Tuning a minibinder against a Chryseobacterium sorting domain protein

The target is a T9SS type B sorting domain-containing protein from Chryseobacterium.

Target sequence: MRTKSGCYIGQKNFSIFNIPNAISPNADGVNDTWKISGLENYPGTEVYLYDRQGAIIYKEIIKKKPFQWDGKYDSQPVATGNYWYTIKVSDGRIYNGWLLIKNR

Starting minibinder sequence: SKKKIKKVIRKYVKKIIKLFNKYFGGHPELRKLAEKLEKSGSLEGFEELMNAIFQFVISNGASKELKKAFNKLNDIFYELLEELEKLLA

In silico complex, binder last:
């Protein structure tokens, strides 16, 4: 809530999330999973990943573990391509972006 | 090479703006982002436009034709990302 007196109620410790734009799930230990540190500090945060047709291929509601996704849908690696995400942080912030997945 | 990267981005900006005008040019908020991208020629502007179009398309009311149009724009964006990855390799 913002008042006419100019009181800045939104000045909390807003974390800036580092959201990677690429992963390569090939088990070489480099960029194998999609990791976003700090989301566990905002329980109830929703993470959505969409394919280019707009179908949700991964969804998670953050509890207390750090977010990490292995690049699989129904236990199968997703196809190489760019995907789209929406992250609705429980404090009201919304991040939209893309993720390039390279499975080769 | 920063010069090669900028040239590649502007090539794809030209491609994406043409297709954008055809399918999405009638949407004021999206058009504002497309005009910003045309002026900047930046990757950041490209990402901002594509994110906005995607969010528009997945919201309620987007027609099947607009979803197909988005996929054509997505092909252009994917080609840009692939070409940039090669230049940075």
């Amino acid at each position: 809530m913002r008042t006419k007196s100019g009181c800045y109620i939104g000045q909390k410790n807003f974390s800036i999330f580092n959201i990677p734009n690429a992963i390569s799930p090939n088990a070489d230990g480099v960029n194998d999973t999609w990791k976003i540190s700090g989301l566990e500090n905002y329980p109830g945060t929703e993470v959505y990943l969409y394919d280019r047709q707009g179908a949700i291929i991964y969804k998670e509601i953050i509890k207390k573990k750090p977010f990490q996704w292995d690049g699989k849908y129904d236990s199968q690696p997703v196809a190489t391509g760019n995907y789209w995400y929406t992250i609705k942080v429980s404090d009201g912030r919304i991040y939209n972006g893309w993720l390039l997945i390279k499975n080769r | 090479s920063k010069k090669k990267i900028k040239k590649v981005i502007r090539k794809y900006v030209k491609k994406i703006i043409k297709l954008f005008n055809k399918y999405f040019g009638g949407h004021p908020e999206l058009r504002k982002l497309a005009e910003k991208l045309e002026k900047s020629g930046s990757l950041e502007g490209f990402e901002e436009l594509m994110n906005a179009i995607f969010q528009f398309v997945i919201s309620n009311g987007a027609s099947k034709e607009l979803k197909k149009a988005f996929n054509k724009l997505n092909d252009i964006f994917y080609e840009l990302l692939e070409e940039l990855e090669k230049l940075l390799a």

Every structure and outcome here is computed rather than measured, with each effect judged by comparing predicted interfaces.

Step 1. Phe54Met, in helix 3 of the starting binder, makes predicted binding far weaker. Phe54 lies against target Tyr50, Gly54 and Trp84, whereas the methionine variant cannot be placed on the target with confidence. Methionine is hydrophobic but flexible, and probably a poor substitute for a flat ring among these aromatic neighbours. The starting design remains the running best.

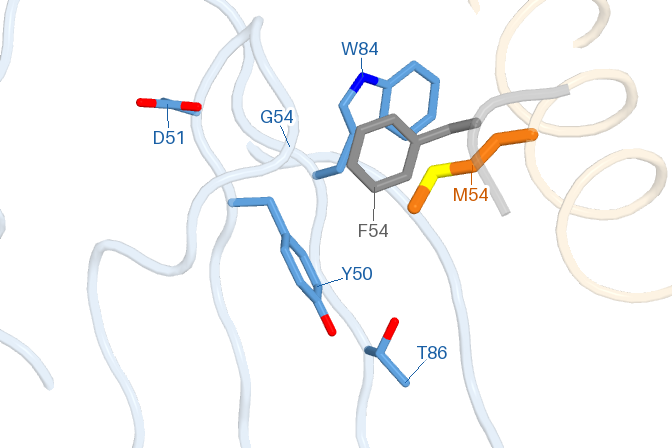
Phe54Met near target Tyr50, Gly54 and Trp84, with the old side chain gray, the new one orange and target residues blue. These views use one predicted model apiece and draw its polar contacts as dashes; the description keeps to bonds found in a majority of the models.

Step 2. With Gln55Lys, Ile58Ala and Leu81Ile together, the design ranks far lower. In helix 3, Gln55 hydrogen bonds to target Thr86 and Asn96, and Ile58 touches target Tyr50; in helix 4, Leu81 rests on target Trp98. The variant has no reliable binding geometry. An added charge, a shortened side chain or altered branching could each be responsible, and all three mutations are dropped.

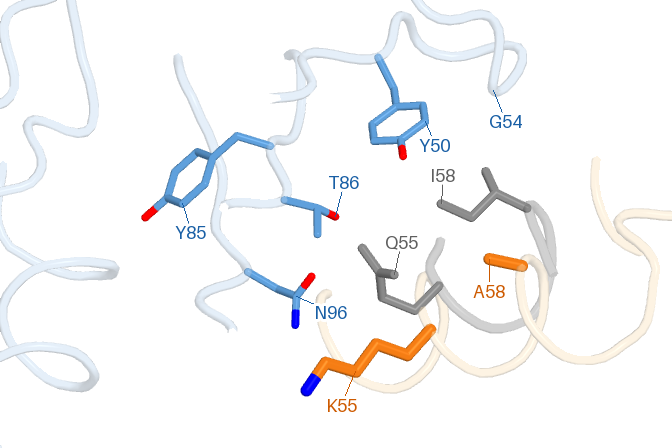
Gln55Lys and Ile58Ala beside target Tyr50, Thr86 and Asn96.

Step 3. Asn51Arg lowers predicted affinity. From helix 3, Asn51 fits against target Trp84, Asn96 and Gly97 and hydrogen bonds to the Gly97 backbone. Arginine keeps only the Asn96 contact, and binder Gln55 loses its hydrogen bond to target Thr86. A short amide seems better suited than a long charged chain to a site so near the target backbone, so Asn51 stays.

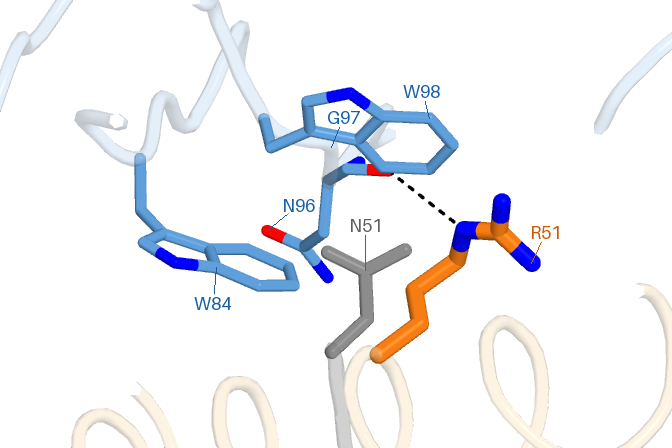
Asn51Arg with target Trp84, Asn96, Gly97 and Trp98.

Step 4. Leu81Glu is expected to hurt a great deal. Leucine offers a nonpolar surface to target Trp98, and with glutamate the prediction no longer settles on a trustworthy complex. The likely cost is stripping water from a carboxylate to set it against an indole ring. The running best is unchanged.

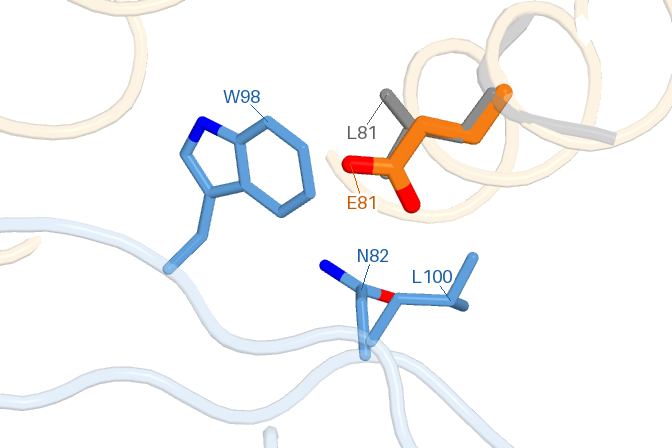
Leu81Glu, with the variant laid onto the earlier design's pose, near target Asn82, Trp98 and Leu100.

Step 5. Phe77Leu leaves predicted affinity about the same. Phe77, in helix 4, sits against target Trp84 and Trp98; leucine keeps both contacts and also reaches target Asn82. Elsewhere there are gains and losses, with binder Leu81 meeting target Leu100 and binder Asn51 leaving target Trp84. A sizeable hydrophobic side chain appears sufficient here, even without a ring. Since leucine brings no advantage, Phe77 is retained.

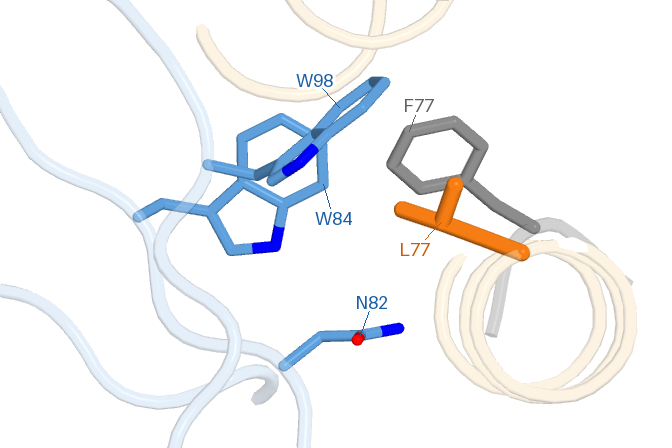
Phe77Leu among target Asn82, Trp84 and Trp98.

Step 6. The Tyr78Asp variant is predicted to bind better. Tyr78, in helix 4, covers target Gly81, Asn82 and Leu100, while aspartate touches only Gly81. The binder shifts, trading some contacts for others: its Phe54 now reaches target Tyr85, its Ile58 target Gly54, and its Phe70 target Arg52. Removing the bulky ring may let the helices settle more favorably, so the benefit need not lie at the mutated residue. Tyr78Asp enters the running best.

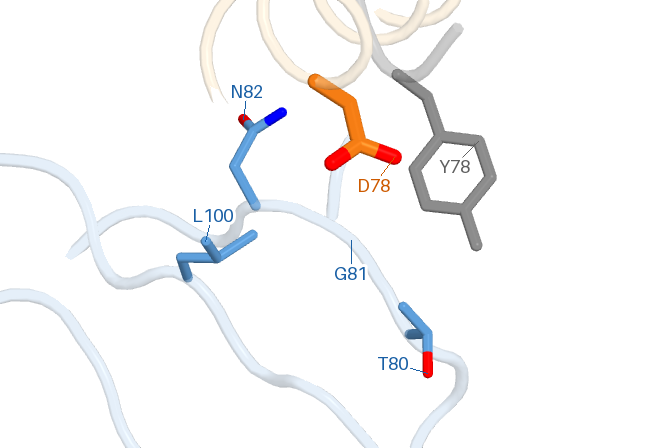
Tyr78Asp next to target Gly81, Asn82 and Leu100.

Step 7. Glu44Phe ranks far lower than the new running best. Neither side chain at this helix 3 position makes a lasting contact with the target. Binder Asn51 loses its hold on target Asn96 and binder Phe70 leaves target Gln53, although binder Gln55 regains a hydrogen bond to target Thr86. These indirect changes do not clearly explain so large a drop. Glu44 is kept.

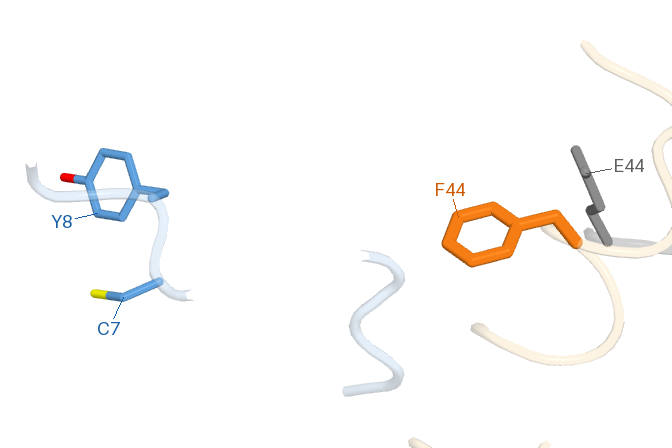
Glu44Phe with target Cys7 and Tyr8.

Step 8. After Phe54Leu, predicted binding is weaker. In the running best, Phe54 spans target Tyr50, Trp84, Tyr85 and Asn96. Leucine reaches only the first two, the pose moves, and binder Asn51 loses its hydrogen bond to the target Asn96 backbone. Together with the methionine result, this suggests that the site needs the breadth of a ring as well as hydrophobicity. Phe54 stays.

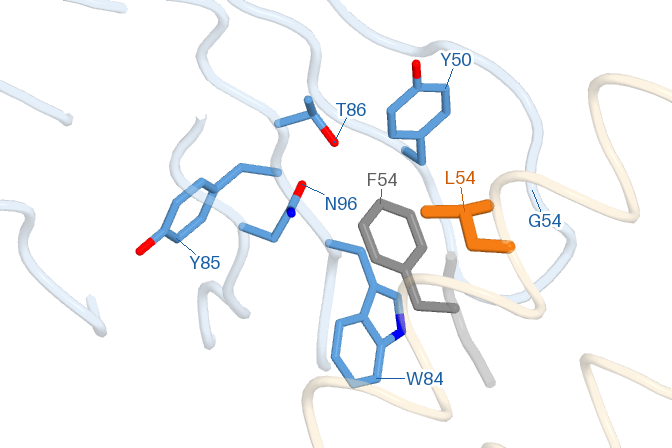
Phe54Leu amid target Tyr50, Trp84, Tyr85 and Asn96.

Step 9. With Leu43Phe, predicted affinity is higher. Leu43, in helix 3, has no consistent partner on the target, but phenylalanine reaches target Trp98, while binder Glu47 gives up its packing against that residue. An aromatic ring is plausibly a better companion for the indole than the short nonpolar stretch of a glutamate. Leu43Phe is carried forward alongside Tyr78Asp.

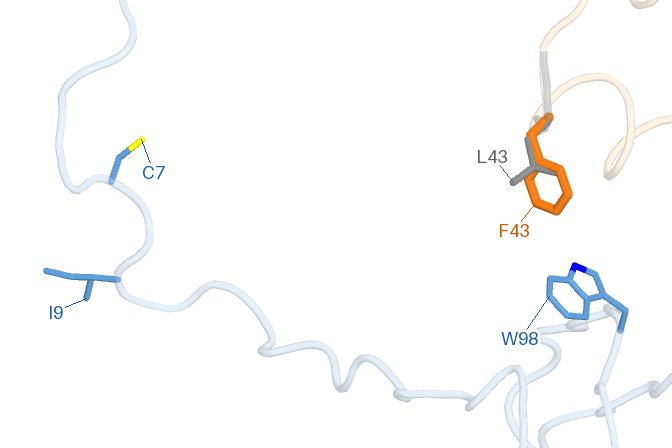
Leu43Phe near target Cys7, Ile9 and Trp98.

Step 10. Glu85Lys is expected to hurt. Glu85, toward the end of helix 4, lies against target Lys102 and forms a salt bridge with it. The mutation replaces that pair with two positive charges close together. Turning attraction into repulsion is the natural explanation, and the running best keeps its glutamate.

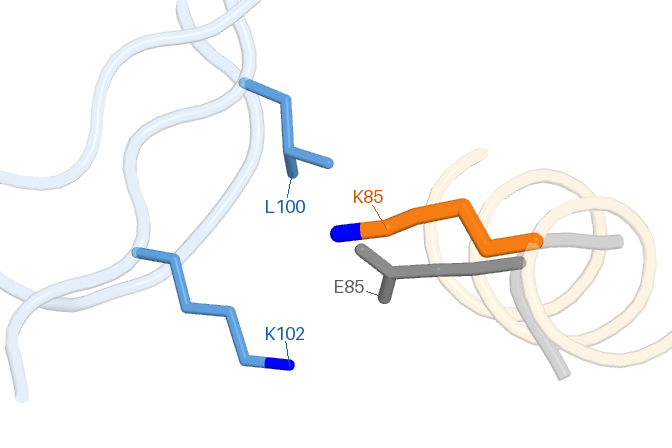
Glu85Lys beside target Leu100 and Lys102.

Step 11. Phe70Trp, Asn71His and Phe77Leu, all in helix 4, make predicted binding much weaker. Phe70 lies against target Arg52, Gln53 and Trp84; tryptophan keeps only the Trp84 packing, though it adds a hydrogen bond to the Arg52 backbone. Binder His71 preserves a main-chain hydrogen bond to Arg52 but loses asparagine's packing there. Binder Leu77 keeps the same partners and was neutral in step 5, so suspicion falls on the two enlarged residues, without separating them. None is adopted.

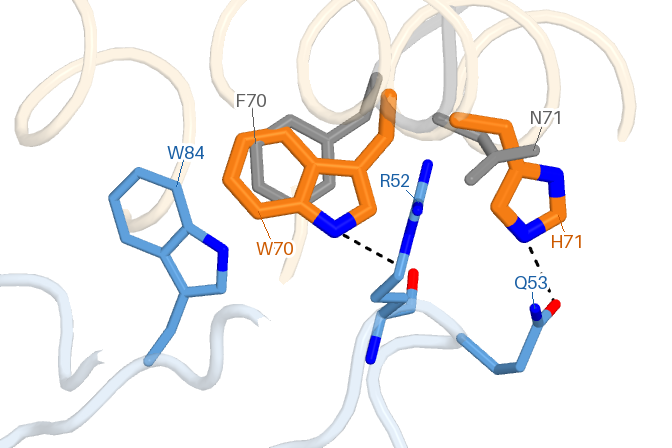
Phe70Trp and Asn71His, with the old binder laid onto the new pose, by target Arg52, Gln53 and Trp84.

Step 12. The Asn71Asp variant is predicted to bind worse. Asn71 nestles against target Arg52 and Gln53. Aspartate keeps the main-chain hydrogen bond to Arg52 and swaps the packing for a salt bridge to Arg52 and a hydrogen bond to Gln53, while binder Phe54 loses touch with target Asn96. The new bonds look favorable and do not explain the result; perhaps Arg52 already has enough acidic partners. Asn71 remains.

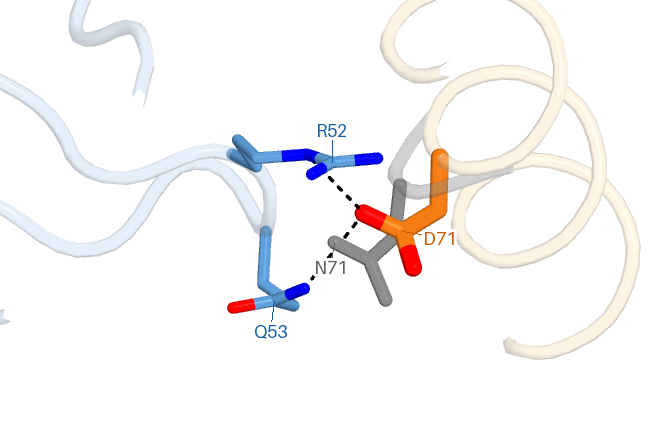
Asn71Asp with target Arg52 and Gln53.

Step 13. Combining Ile58Val, Phe77Val and Asp78Ala gives a much lower predicted affinity. Binder Val58 still meets target Tyr50 and Gly54, but Val77 loses both target Trp84 and Trp98. In the current running best, Asp78 forms a salt bridge with target Arg52 and a hydrogen bond to the backbone of target Asn82; alanine makes neither and only grazes the surface. Positions 77 and 78 are the likelier causes, though their shares are unknown. The set is discarded.

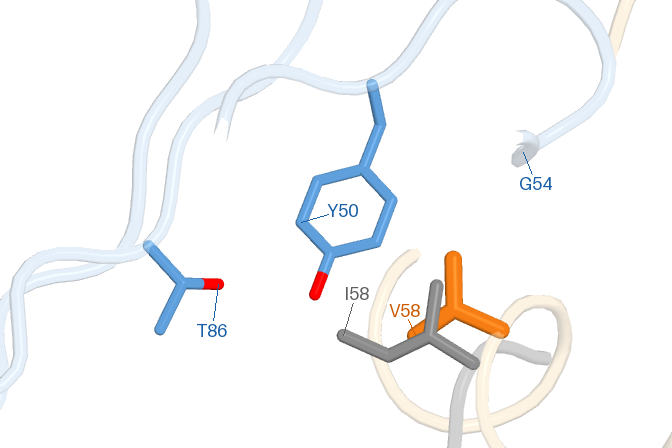
Ile58Val near target Tyr50, Gly54 and Thr86.

Step 14. Met50Phe, Asn51Gln and Phe70Ser together rank far lower. All three original residues press on target Trp84, and Asn51 also hydrogen bonds to the target Asn96 backbone. The variant's placement is too uncertain to read new contacts from. Enlarging two neighbours of that tryptophan while shrinking a third probably spoils the fit around it, but no single mutation can be blamed. The running best stands.

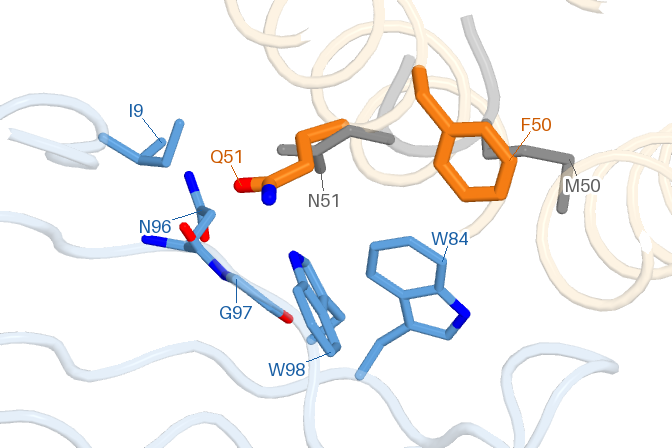
Asn51Gln and Met50Phe with target Trp84, Asn96, Gly97 and Trp98.

Step 15. Val57Ile weakens predicted binding. Val57, in helix 3, only brushes target Gln53, and isoleucine makes no persistent contact. Even so, binder Asn51 and Phe54 both lose their contacts with target Asn96. The extra carbon may disturb the binder's own packing and nudge the helix, although the contacts do not establish this. Val57 is retained.

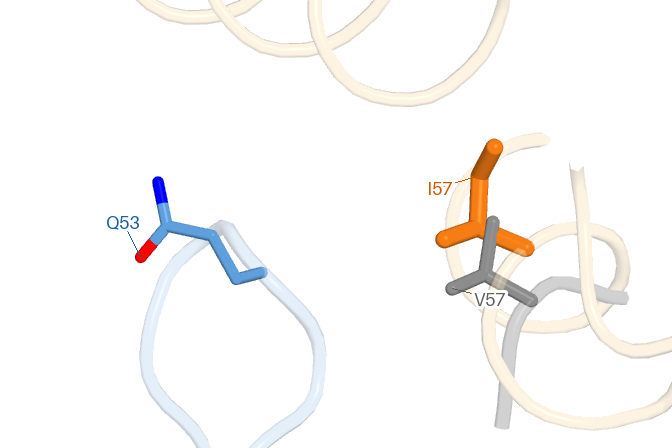
Val57Ile and target Gln53.

Step 16. The combination of Leu66Glu, Glu79Lys and Leu81His, all in helix 4, is expected to help. Positions 66 and 79 have no regular target contact before or after. Histidine keeps leucine's contact with target Trp98 and adds target Leu100. Unlike the glutamate of step 4, it offers a flat, mostly uncharged ring, which may suit this patch. The other two mutations could contribute through the binder's fold, so the credit belongs to the group. All three join the running best.

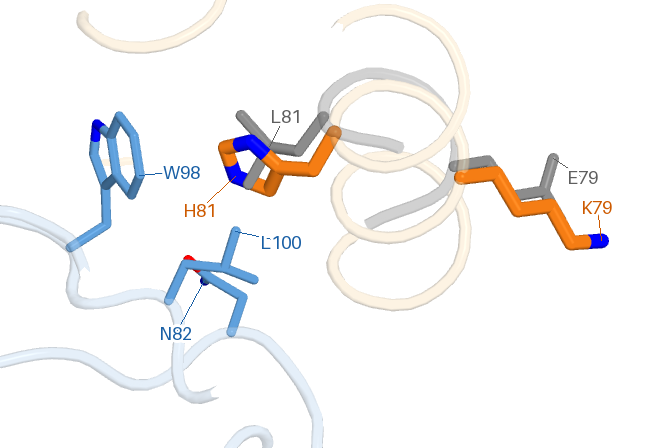
Leu81His and Glu79Lys with target Asn82, Trp98 and Leu100.

Step 17. With Asn74Ser, Asp75Ile and Phe77Gly, the design is predicted to bind far worse. Asn74 hydrogen bonds to target Arg52, Asn82 and Trp84, Asp75 pairs with the charge of Arg52, and Phe77 lies across target Asn82, Trp84 and Trp98. No dependable complex emerges once they are replaced. The mutations strip polar and nonpolar groups at once, and glycine may also loosen helix 4, so the causes cannot be separated. All are left behind.

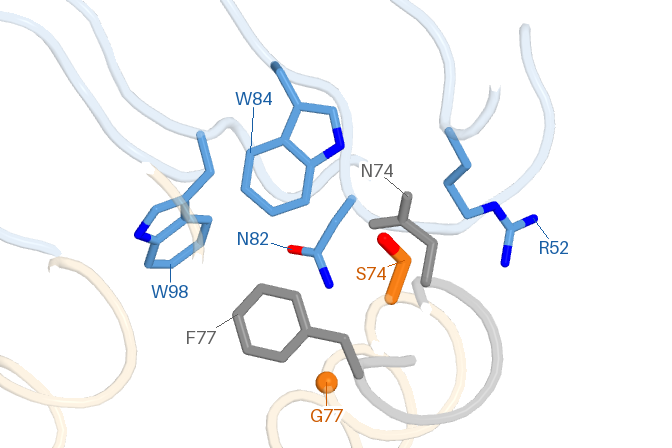
Asn74Ser and Phe77Gly near target Arg52, Asn82, Trp84 and Trp98.

Step 18. Met50Phe on its own lowers predicted affinity. Both side chains reach target Trp84 from helix 3, but with phenylalanine the adjacent binder Asn51 loses its contacts with target Trp84 and Asn96, including the backbone hydrogen bond. New contacts between binder His81 and target Asn82 evidently do not compensate. The rigid ring may crowd a spot where methionine can adapt, and Met50 stays.

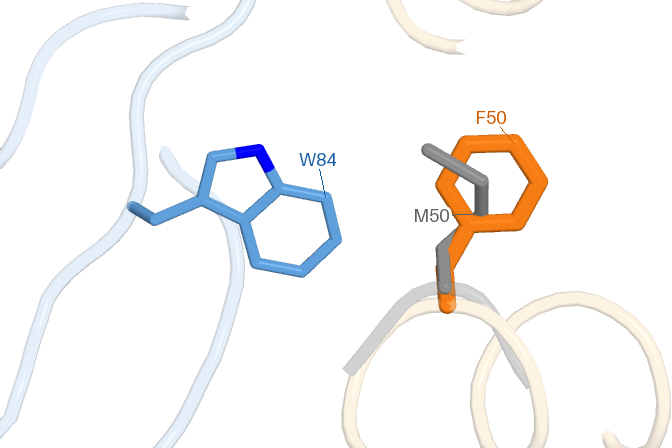
Met50Phe, with the old binder laid onto the new pose, beside target Trp84.

The best design overall is the one from step 16, carrying Leu43Phe, Leu66Glu, Tyr78Asp, Glu79Lys and Leu81His. It ranks far higher than the start, and its interface is predicted with confidence.

Final sequence: SKKKIKKVIRKYVKKIIKLFNKYFGGHPELRKLAEKLEKSGSFEGFEELMNAIFQFVISNGASKEEKKAFNKLNDIFDKLHEELEKLLA

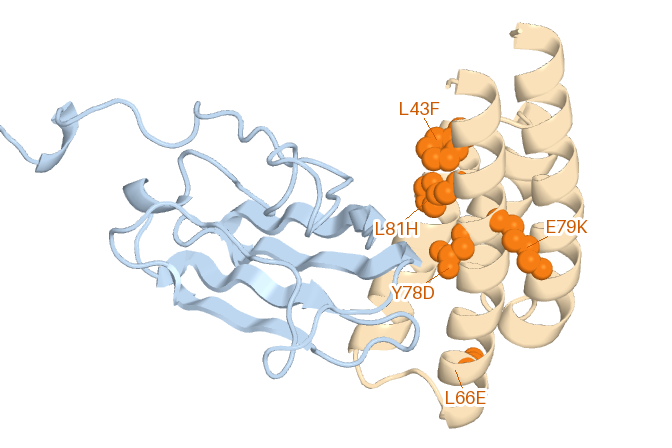
The whole final complex, with the target pale blue, the binder pale orange and the side chains that differ from the start as orange spheres.

The predictions favor a binder whose helices 3 and 4 cover the aromatic residues on the target's strands, Tyr50, Trp84 and Trp98. On the binder, position 54 prefers phenylalanine to leucine or methionine, whereas position 50 prefers methionine to phenylalanine. Position 77 accepts phenylalanine or leucine, and Ile58 and Phe70 extend the nonpolar face. Against target Trp98, the favored design places phenylalanine at 43 and histidine at 81, the latter tested only in combination.

Around this core, the predictions favor compact polar residues and complementary charges. Binder Asn51 bonds to the target backbone at Asn96, while binder Asn71 and Asn74 hold the target's Arg52 loop. Binder Asp75 and Asp78 pair with that arginine, with aspartate preferred to tyrosine at 78, and binder Glu85 pairs with target Lys102.

The binder changes to avoid, by these predictions, are arginine at 51, a negative charge at 71 or 81, and a positive charge at 85. Shrinking 77 to valine or glycine, or replacing Phe70, also looks risky, though those changes appear only in groups. Positions with little or no target contact deserve care too, since added bulk at 44 or 57 is expected to hurt.